User: The target is the toxin MazF from Tetragenococcus: MNSKKSESYLPERQDIVWIDFDPSKGKEIQKRRPAVIVSSKKYSQLTGLTVVIPVTHATNNRFLNTDFLVPIQDGKVNGFANPLQIFSFDFKKRKIKKAGQVNDAAYAKIQQTLLFVVSSSNG

The starting antibody Fv is: VH: EVQLVESGGGLVQPKGSLKLSCATSGFSSGRILLHWVRQAPGKDLEWVARILDARFGYATYYAASVKDRITISRDDSQSMLYLEMNSLRSEDTAMYYCVRTEYDLDGKPTDFWGQGTTLTVSS VL: EIQMTQTTSSLSASLGDRVTISCRASQDIDNNLNWYQQQPDGAVKLLIYYADKLQSGVPSRFSGSGSGTDYSLTITNLEQEDIATYFCQQIYLLPLTFGGGTKLEIK

The predicted pose of the binder on its target:
Amino acid sequence: MNSKKSESYLPERQDIVWIDFDPSKGKEIQKRRPAVIVSSKKYSQLTGLTVVIPVTHATNNRFLNTDFLVPIQDGKVNGFANPLQIFSFDFKKRKIKKAGQVNDAAYAKIQQTLLFVVSSSNG
Amino acid sequence: EVQLVESGGGLVQPKGSLKLSCATSGFSSGRILLHWVRQAPGKDLEWVARILDARFGYATYYAASVKDRITISRDDSQSMLYLEMNSLRSEDTAMYYCVRTEYDLDGKPTDFWGQGTTLTVSS
Amino acid sequence: EIQMTQTTSSLSASLGDRVTISCRASQDIDNNLNWYQQQPDGAVKLLIYYADKLQSGVPSRFSGSGSGTDYSLTITNLEQEDIATYFCQQIYLLPLTFGGGTKLEIK
């Protein structure tokens, strides 16, 4: 029997995971859903936290006509990553499980949108 | 009006190869998911493959039943979708549909299906 | 992979009737379910997306309902053009999977 199941998973950027979004409030995403990891493994090792963006079907989401929402089809996941919604989670308490890894082109688009969200402008 | 016209079906020997084509209306700048779906005589519809657009590296996904024997591809300049099939088996006998999903400005999905082309793998 | 079950393979009904077609998923699919109409000539059209949202150009006599694992398509005031086979499809996980279909016929 392979004993690697005793090692805890540390989330790494570009990973696709399943994670519990509950408990949540108001307009926050609910339930156990796929997500893309956008923080480093080192960040998670140091803090016990991971930064995620959710993957949903984005039904009637007006941003689907833009490059902001990114189709995800790795790890058997079907949906759109939404880098406009960012969460910082205790991944162990939220029962994180790796499902796969986003392809490079899709992840580059996710990063581009995250930079728009957190970057400042002159003036 | 979106149009989809499949072609390239016919009678093929077992272990043979065939390339199906789908001519569709010019691709919009919107979100276009292109799929192949098949239906064997008297059987359920079966999703076969999906391909994303250039923004996402033309990423592909295949059903397990056809993985490693089938290649989906697209030529945006010619507005063509393809399904290249190798090592054909009797269970590949089916009507093959080309399917296009678009999203409007509000993110509402619309599916368009072609009329299908028949592939028969002889015994 | 997620199995979709339509236990009723055919229905007979009269013009003007109300009919309900059921679809069950092997796990919770969180309303990620489409309904399709396949005409006798093979043409396929999306009727309902996300379990209960009506597609543009589809008559309001079509409606969808359900949640979790159990979903339904309802047709009221049945018309001749509604003679077709109706399929559900889950889009929650890959591979995408379809139900076996329910063929609707007029008595």
């Amino acid at each position: 029997m392979n004993s690697k199941k005793s090692e805890s998973y540390l989330p790494e950027r570009q990973d696709i995971v399943w994670i519990d979004f509950d408990p949540s409030k108001g307009k926050e995403i609910q339930k156990r859903r796929p997500a893309v990891i956008v923080s480093s493994k080192k960040y998670s090792q140091l803090t016990g936290l991971t930064v995620v963006i959710p993957v949903t079907h984005a039904t009637n989401n007006r941003f689907l006509n833009t490059d902001f929402l990114v189709p995800i089809q790795d790890g058997k996941v079907n949906g759109f990553a939404n880098p406009l919604q960012i969460f910082s989670f205790d991944f162990k308490k939220r029962k994180i499980k790796k499902a796969g890894q986003v392809n490079d082109a899709a992840y580059a688009k996710i990063q581009q949108t995250l930079l728009f969200v957190v970057s400042s402008s002159n003036g | 009006e979106v149009q989809l016209v499949e072609s390239g079906g016919g009678l093929v020997q077992p272990k043979g190869s065939l390339k199906l084509s789908c001519a569709t209306s010019g691709f919009s700048s919107g979100r276009i998911l292109l799929h192949w779906v098949r239906q064997a005589p008297g059987k359920d519809l079966e999703w076969v493959a999906r391909i994303l657009d250039a923004r996402f590296g033309y990423a592909t996904y295949y059903a397990a039943s056809v993985k490693d024997r089938i290649t989906i591809s697209r030529d945006d300049s010619q507005s063509m979708l393809y399904l290249e099939m190798n090592s054909l088996r009797s269970e590949d006998t089916a009507m093959y549909y080309c399917v296009r999903t678009e999203y409007d400005l509000d993110g509402k999905p619309t599916d368009f299906w072609g009329q299908g082309t028949t592939l028969t793998v002889s015994s | 992979e997620i199995q979709m079950t339509q236990t009723t393979s055919s229905l007979s009904a009269s013009l003007g009737d109300r009919v309900t077609i059921s679809c069950r998923a092997s796990q919770d699919i969180d309303n990620n379910l489409n309904w399709y109409q396949q005409q006798p000539d093979g043409a396929v059209k999306l009727l309902i997306y996300y379990a209960d949202k009506l597609q543009s150009g589809v008559p309001s006599r079509f409606s969808g309902s359900g949640s979790g694992t159990d979903y339904s398509l309802t047709i009221t005031n049945l018309e001749q053009e509604d003679i077709a086979t109706y399929f559900c499809q889950q889009i929650y996980l890959l591979p995408l999977t379809f139900g076996g279909g329910t063929k609707l016929e007029i008595k």

Where does it sit?

Reply: Mostly on loops between the target's His57 and Phe80, with the light chain also reaching Trp18, Lys31 and Arg33. All structures and outcomes here are predictions, with no experimental measurements behind them. H: and L: mark the antibody's heavy and light chains, unprefixed residues are the target's, and numbering is sequential along each chain.

User: What does H:Leu52 to His do?

Reply: The leucine rests against Pro71 and Gln73. The replacement brings a large predicted loss, and no reliable pose emerges. A polar ring probably suits the proline's nonpolar surface less well.

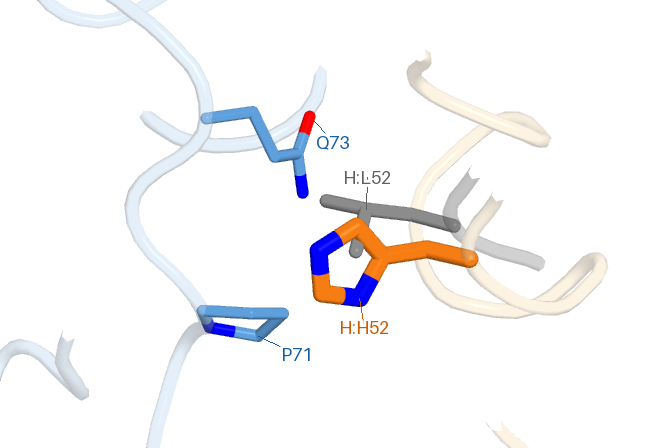
H:Leu52 to His, with the old side chain gray, the new one orange, and the target's Pro71 and Gln73 blue. Dashes in these pictures mark polar contacts in a single prediction; the text counts only contacts that most of the models share.

User: And H:Thr101 to Ser?

Reply: The threonine has no lasting target contact. This candidate is a predicted gain and becomes the running best. Serine makes no lasting contact either, but the H:Thr60 backbone now hydrogen-bonds to Gln73, while L:Lys53 leaves Thr59. The benefit seems indirect.

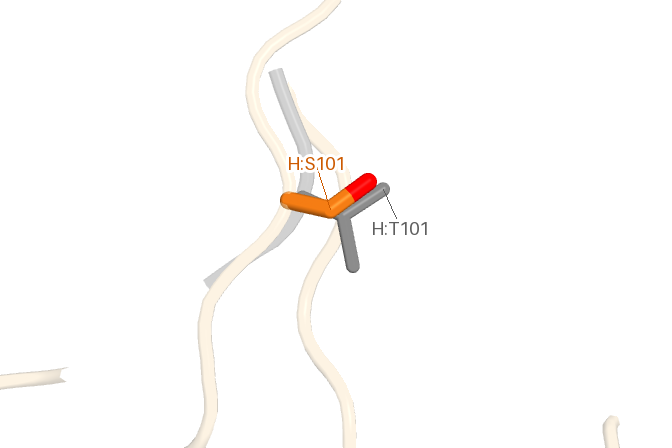
H:Thr101 to Ser, with no target residue near enough to draw.

User: What about H:Asp104 to Asn?

Reply: The aspartate only grazes Asn65. Removing its charge gives a predicted loss. Asparagine finds no steady partner, and H:Arg31 loses its hold on Phe80 and the Leu69 backbone. The charge may help arrange the neighbouring loops.

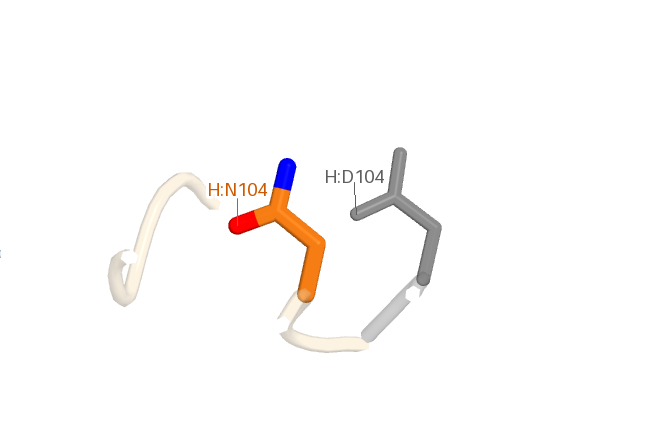
H:Asp104 to Asn, with no target residue near enough to draw.

User: How does L:Ile91 to Leu fare?

Reply: The isoleucine's backbone hydrogen-bonds to His57 and Asn78. The prediction is essentially unchanged, so isoleucine stays. Leucine keeps only the Asn78 bond, but is apparently similar enough to be tolerated.

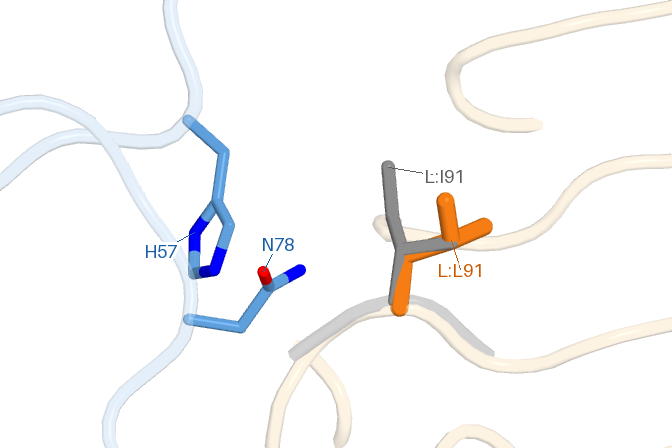
L:Ile91 to Leu beside His57 and Asn78.

User: H:Gly30 to Arg?

Reply: The glycine brushes Asn65, and the replacement is a predicted loss. Both the new arginine and H:Arg31 form salt bridges with Asp67, and the backbones of H:Asp104 and H:Leu105 bond to Thr66. However, H:Arg31 gives up Thr66, Leu69 and Phe80, which may cost more than the new contacts repay.

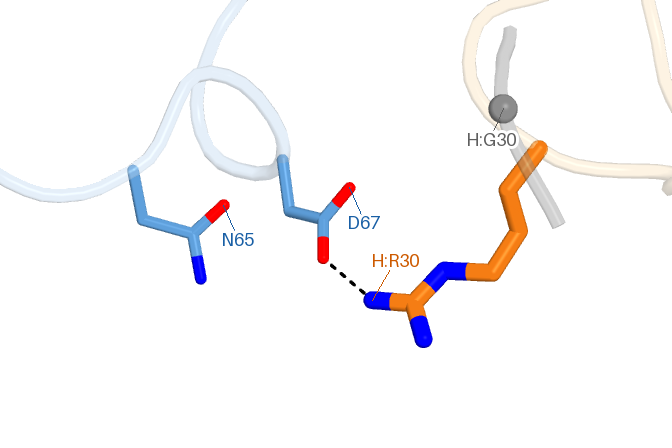
H:Gly30 to Arg near Asn65 and Asp67.

User: What if H:Arg55 to Phe comes with H:Asp106 to Asn?

Reply: The arginine forms a salt bridge with Asp67, while the aspartate skims Asn60, Asn61 and Arg62. A large predicted loss follows, with no dependable placement of the antibody. Losing the salt bridge is a plausible cause, but the two replacements cannot be separated.

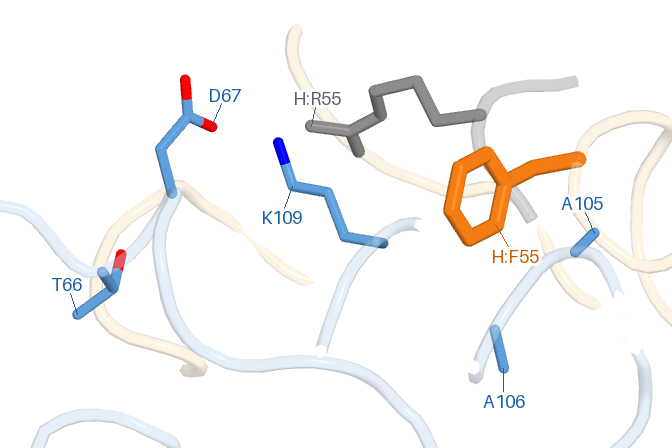
H:Arg55 to Phe with Thr66, Asp67 and Lys109 among the residues shown.

User: And H:Leu33 to Phe with L:Asn32 to Tyr?

Reply: The leucine has no steady contact, and the asparagine lies against His57 and hydrogen-bonds to it. Together they yield a predicted gain, and both enter the running best. H:Phe33 settles against Phe80, which H:Leu52 now touches too. L:Tyr32 stays against His57 and hydrogen-bonds to Arg33, while H:Arg31 trades Thr66, Leu69 and Phe80 for Asn65 and Asp67. Larger aromatic side chains likely fit the target's rings better, though neither can take sole credit.

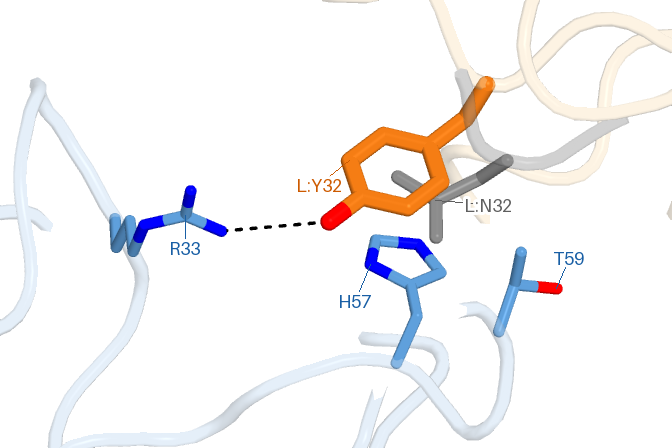
L:Asn32 to Tyr beside Arg33, His57 and Thr59.

User: What happens with H:Gly107 to Asp?

Reply: The glycine shares a backbone-to-backbone hydrogen bond with Asn60. Here the predicted loss is large. The pose shifts, aspartate holds nothing steadily, and heavy-chain contacts with Leu64 and Asn65 drop away, although H:Tyr61 gains a bond to the Ile72 backbone. Glycine's small size or flexibility probably eases the close approach to Asn60.

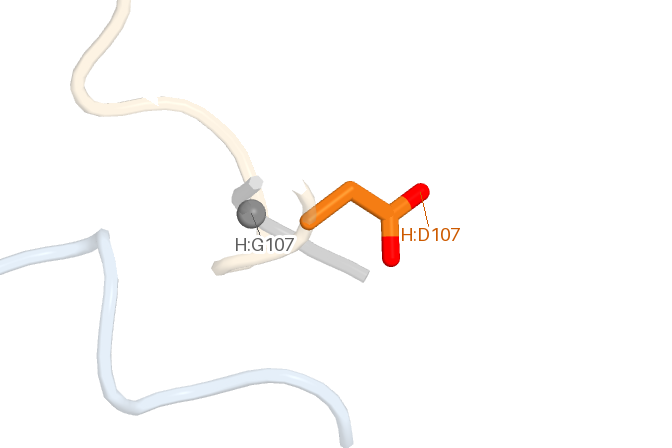
H:Gly107 to Asp, with the old binder laid onto the new pose.

User: H:Leu52 to Arg together with H:Asp106 to Leu?

Reply: The leucine now lies against Pro71 and Phe80, and the aspartate lightly touches Asn60 through Arg62. This candidate suffers a large predicted loss and has no trustworthy pose. A charge in that nonpolar patch is a likely problem, in keeping with the histidine result, but the other replacement may contribute.

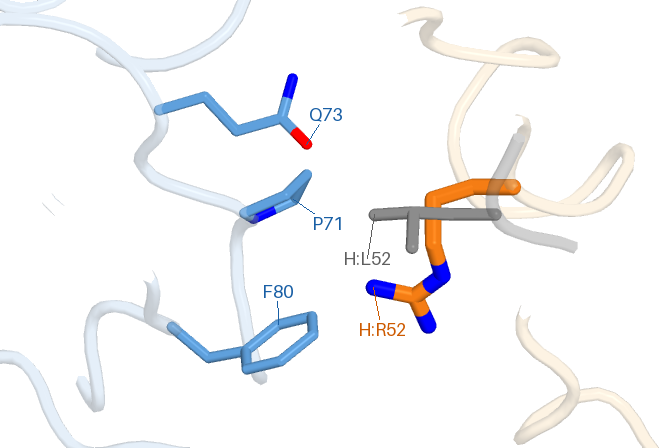
H:Leu52 to Arg, laid onto the earlier pose near Pro71, Gln73 and Phe80.

User: How about H:Asp111 to Glu?

Reply: The aspartate makes no persistent contact. Lengthening it produces a predicted gain, which is carried forward. Glutamate also lacks a steady target partner. Elsewhere, H:Ala59 meets Gln73, H:Tyr61 bonds to the Ile72 backbone and L:Ile91 leans on His57, while L:Tyr92 leaves His57 and L:Leu94 leaves Gln73. These exchanges do not clearly explain the gain.

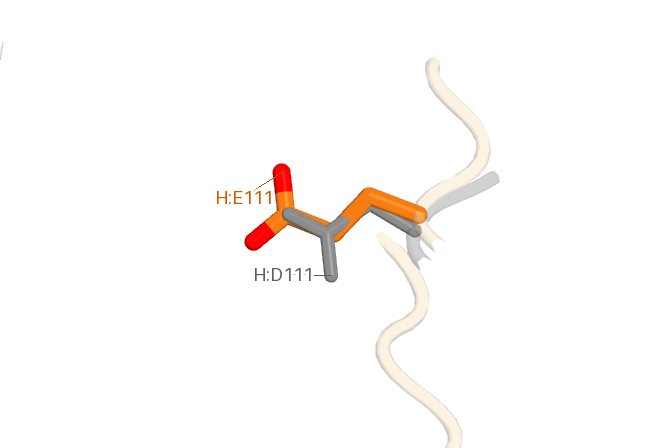
H:Asp111 to Glu, with no target residue near enough to draw.

User: What does H:Gly107 to Asp do on this running best?

Reply: The glycine still bonds to the Asn60 backbone. The result is again a predicted loss, though less severe. Aspartate presses against Asn60 and Asn61 without that bond, and L:Tyr49 loses Thr59. Side-chain contact seems a poor substitute for the backbone pairing.

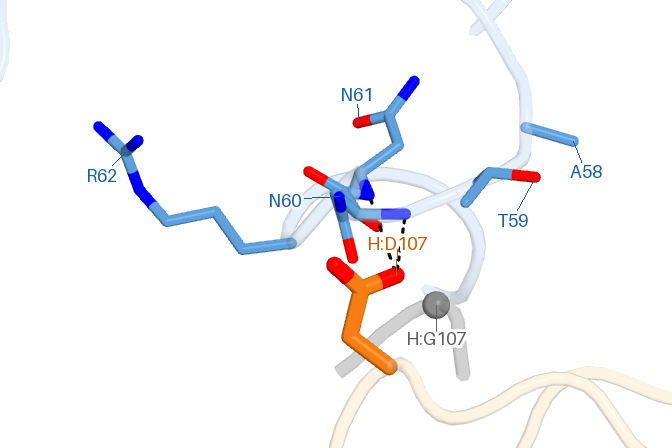
H:Gly107 to Asp alongside Ala58 through Arg62.

User: And H:Asp106 to Ile?

Reply: The aspartate has only glancing contact with Asn60, Asn61 and Arg62. Replacing it causes a large predicted loss. The antibody shifts, leaving isoleucine grazing Ala58, Thr59 and Thr66. New contacts form at Pro71 and Gln73, but H:Leu52 loses Phe80, H:Arg55 loses Asn65 and H:Phe56 loses Leu64. The aspartate may support its loop's shape, so its removal could also have hurt both earlier paired candidates that replaced it.

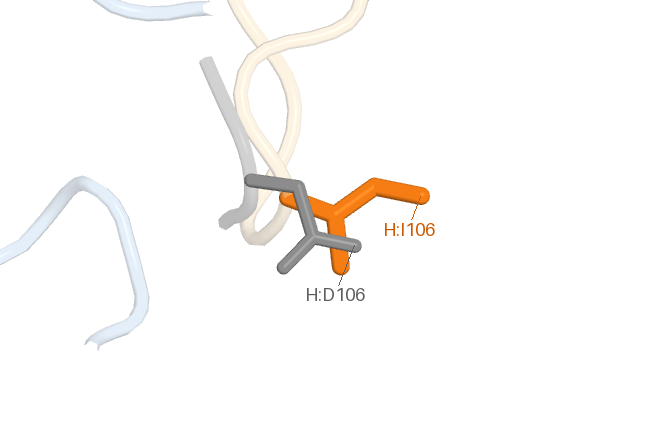
H:Asp106 to Ile, with the old binder laid onto the new pose.

User: L:Tyr32 to Leu?

Reply: In the running best, the tyrosine's steady contact is with His57. The candidate shows a large predicted loss. Leucine still touches His57, yet the heavy chain loses those same contacts with Phe80, Asn65 and Leu64, picking up others at Thr66, Pro71 and Gln73. The aromatic ring may help orient the whole antibody.

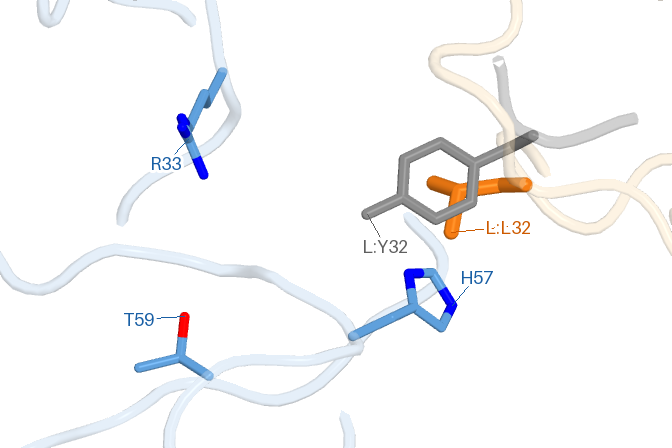
L:Tyr32 to Leu beside Arg33, His57 and Thr59.

User: What about L:Leu94 to Thr?

Reply: The leucine nestles against Lys76 and Asn78 and pairs its backbone with that of Lys76. A predicted loss results. Threonine keeps the pairing and adds a hydrogen bond to the Lys76 backbone, while L:Leu96 reaches Asn78. Leucine's bulk is probably worth more than the added bond.

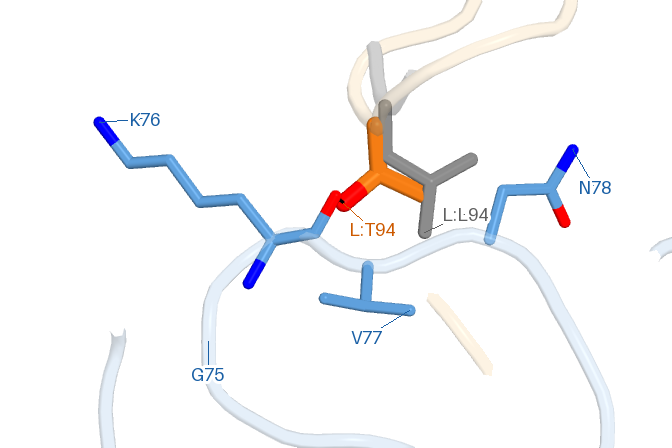
L:Leu94 to Thr alongside Gly75 through Asn78.

User: Which design is best overall?

Reply: The one combining H:Leu33 to Phe, H:Thr101 to Ser, H:Asp111 to Glu and L:Asn32 to Tyr. It shows a large predicted gain over the start, with a confidently modelled interface.

Its sequence is: VH: EVQLVESGGGLVQPKGSLKLSCATSGFSSGRIFLHWVRQAPGKDLEWVARILDARFGYATYYAASVKDRITISRDDSQSMLYLEMNSLRSEDTAMYYCVRSEYDLDGKPTEFWGQGTTLTVSS VL: EIQMTQTTSSLSASLGDRVTISCRASQDIDNYLNWYQQQPDGAVKLLIYYADKLQSGVPSRFSGSGSGTDYSLTITNLEQEDIATYFCQQIYLLPLTFGGGTKLEIK

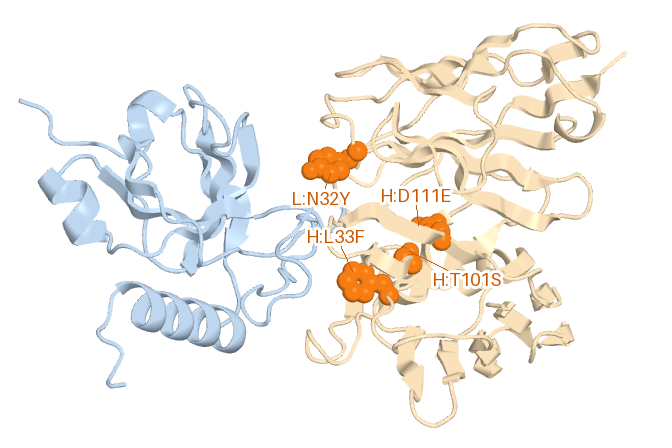
The final complex, with the target pale blue, the binder pale orange and the changed side chains as orange spheres.

User: What does this target want from a binder?

Reply: The predictions favor nonpolar side chains over Leu64, Pro71 and Phe80, supplied by H:Phe33, H:Leu52 and H:Phe56. On the light chain they favor an aromatic ring at L:32 against His57 and leucine's bulk at L:94 against Lys76 and Asn78. L:Tyr92 and L:Leu93 cover Trp18, and L:Asp30 pairs with Lys31, though no candidate varies these.

Backbone hydrogen bonds to Asn60, His57, Gln73, Lys76 and Asn78 also carry the modelled interface, with glycine preferred at H:107. The predictions favor keeping H:Asp104 and H:Asp106 despite their faint contacts, and prefer serine at H:101 and glutamate at H:111, away from direct contact. They argue against polar or charged side chains at H:52, and against trading established packing for an extra salt bridge or hydrogen bond.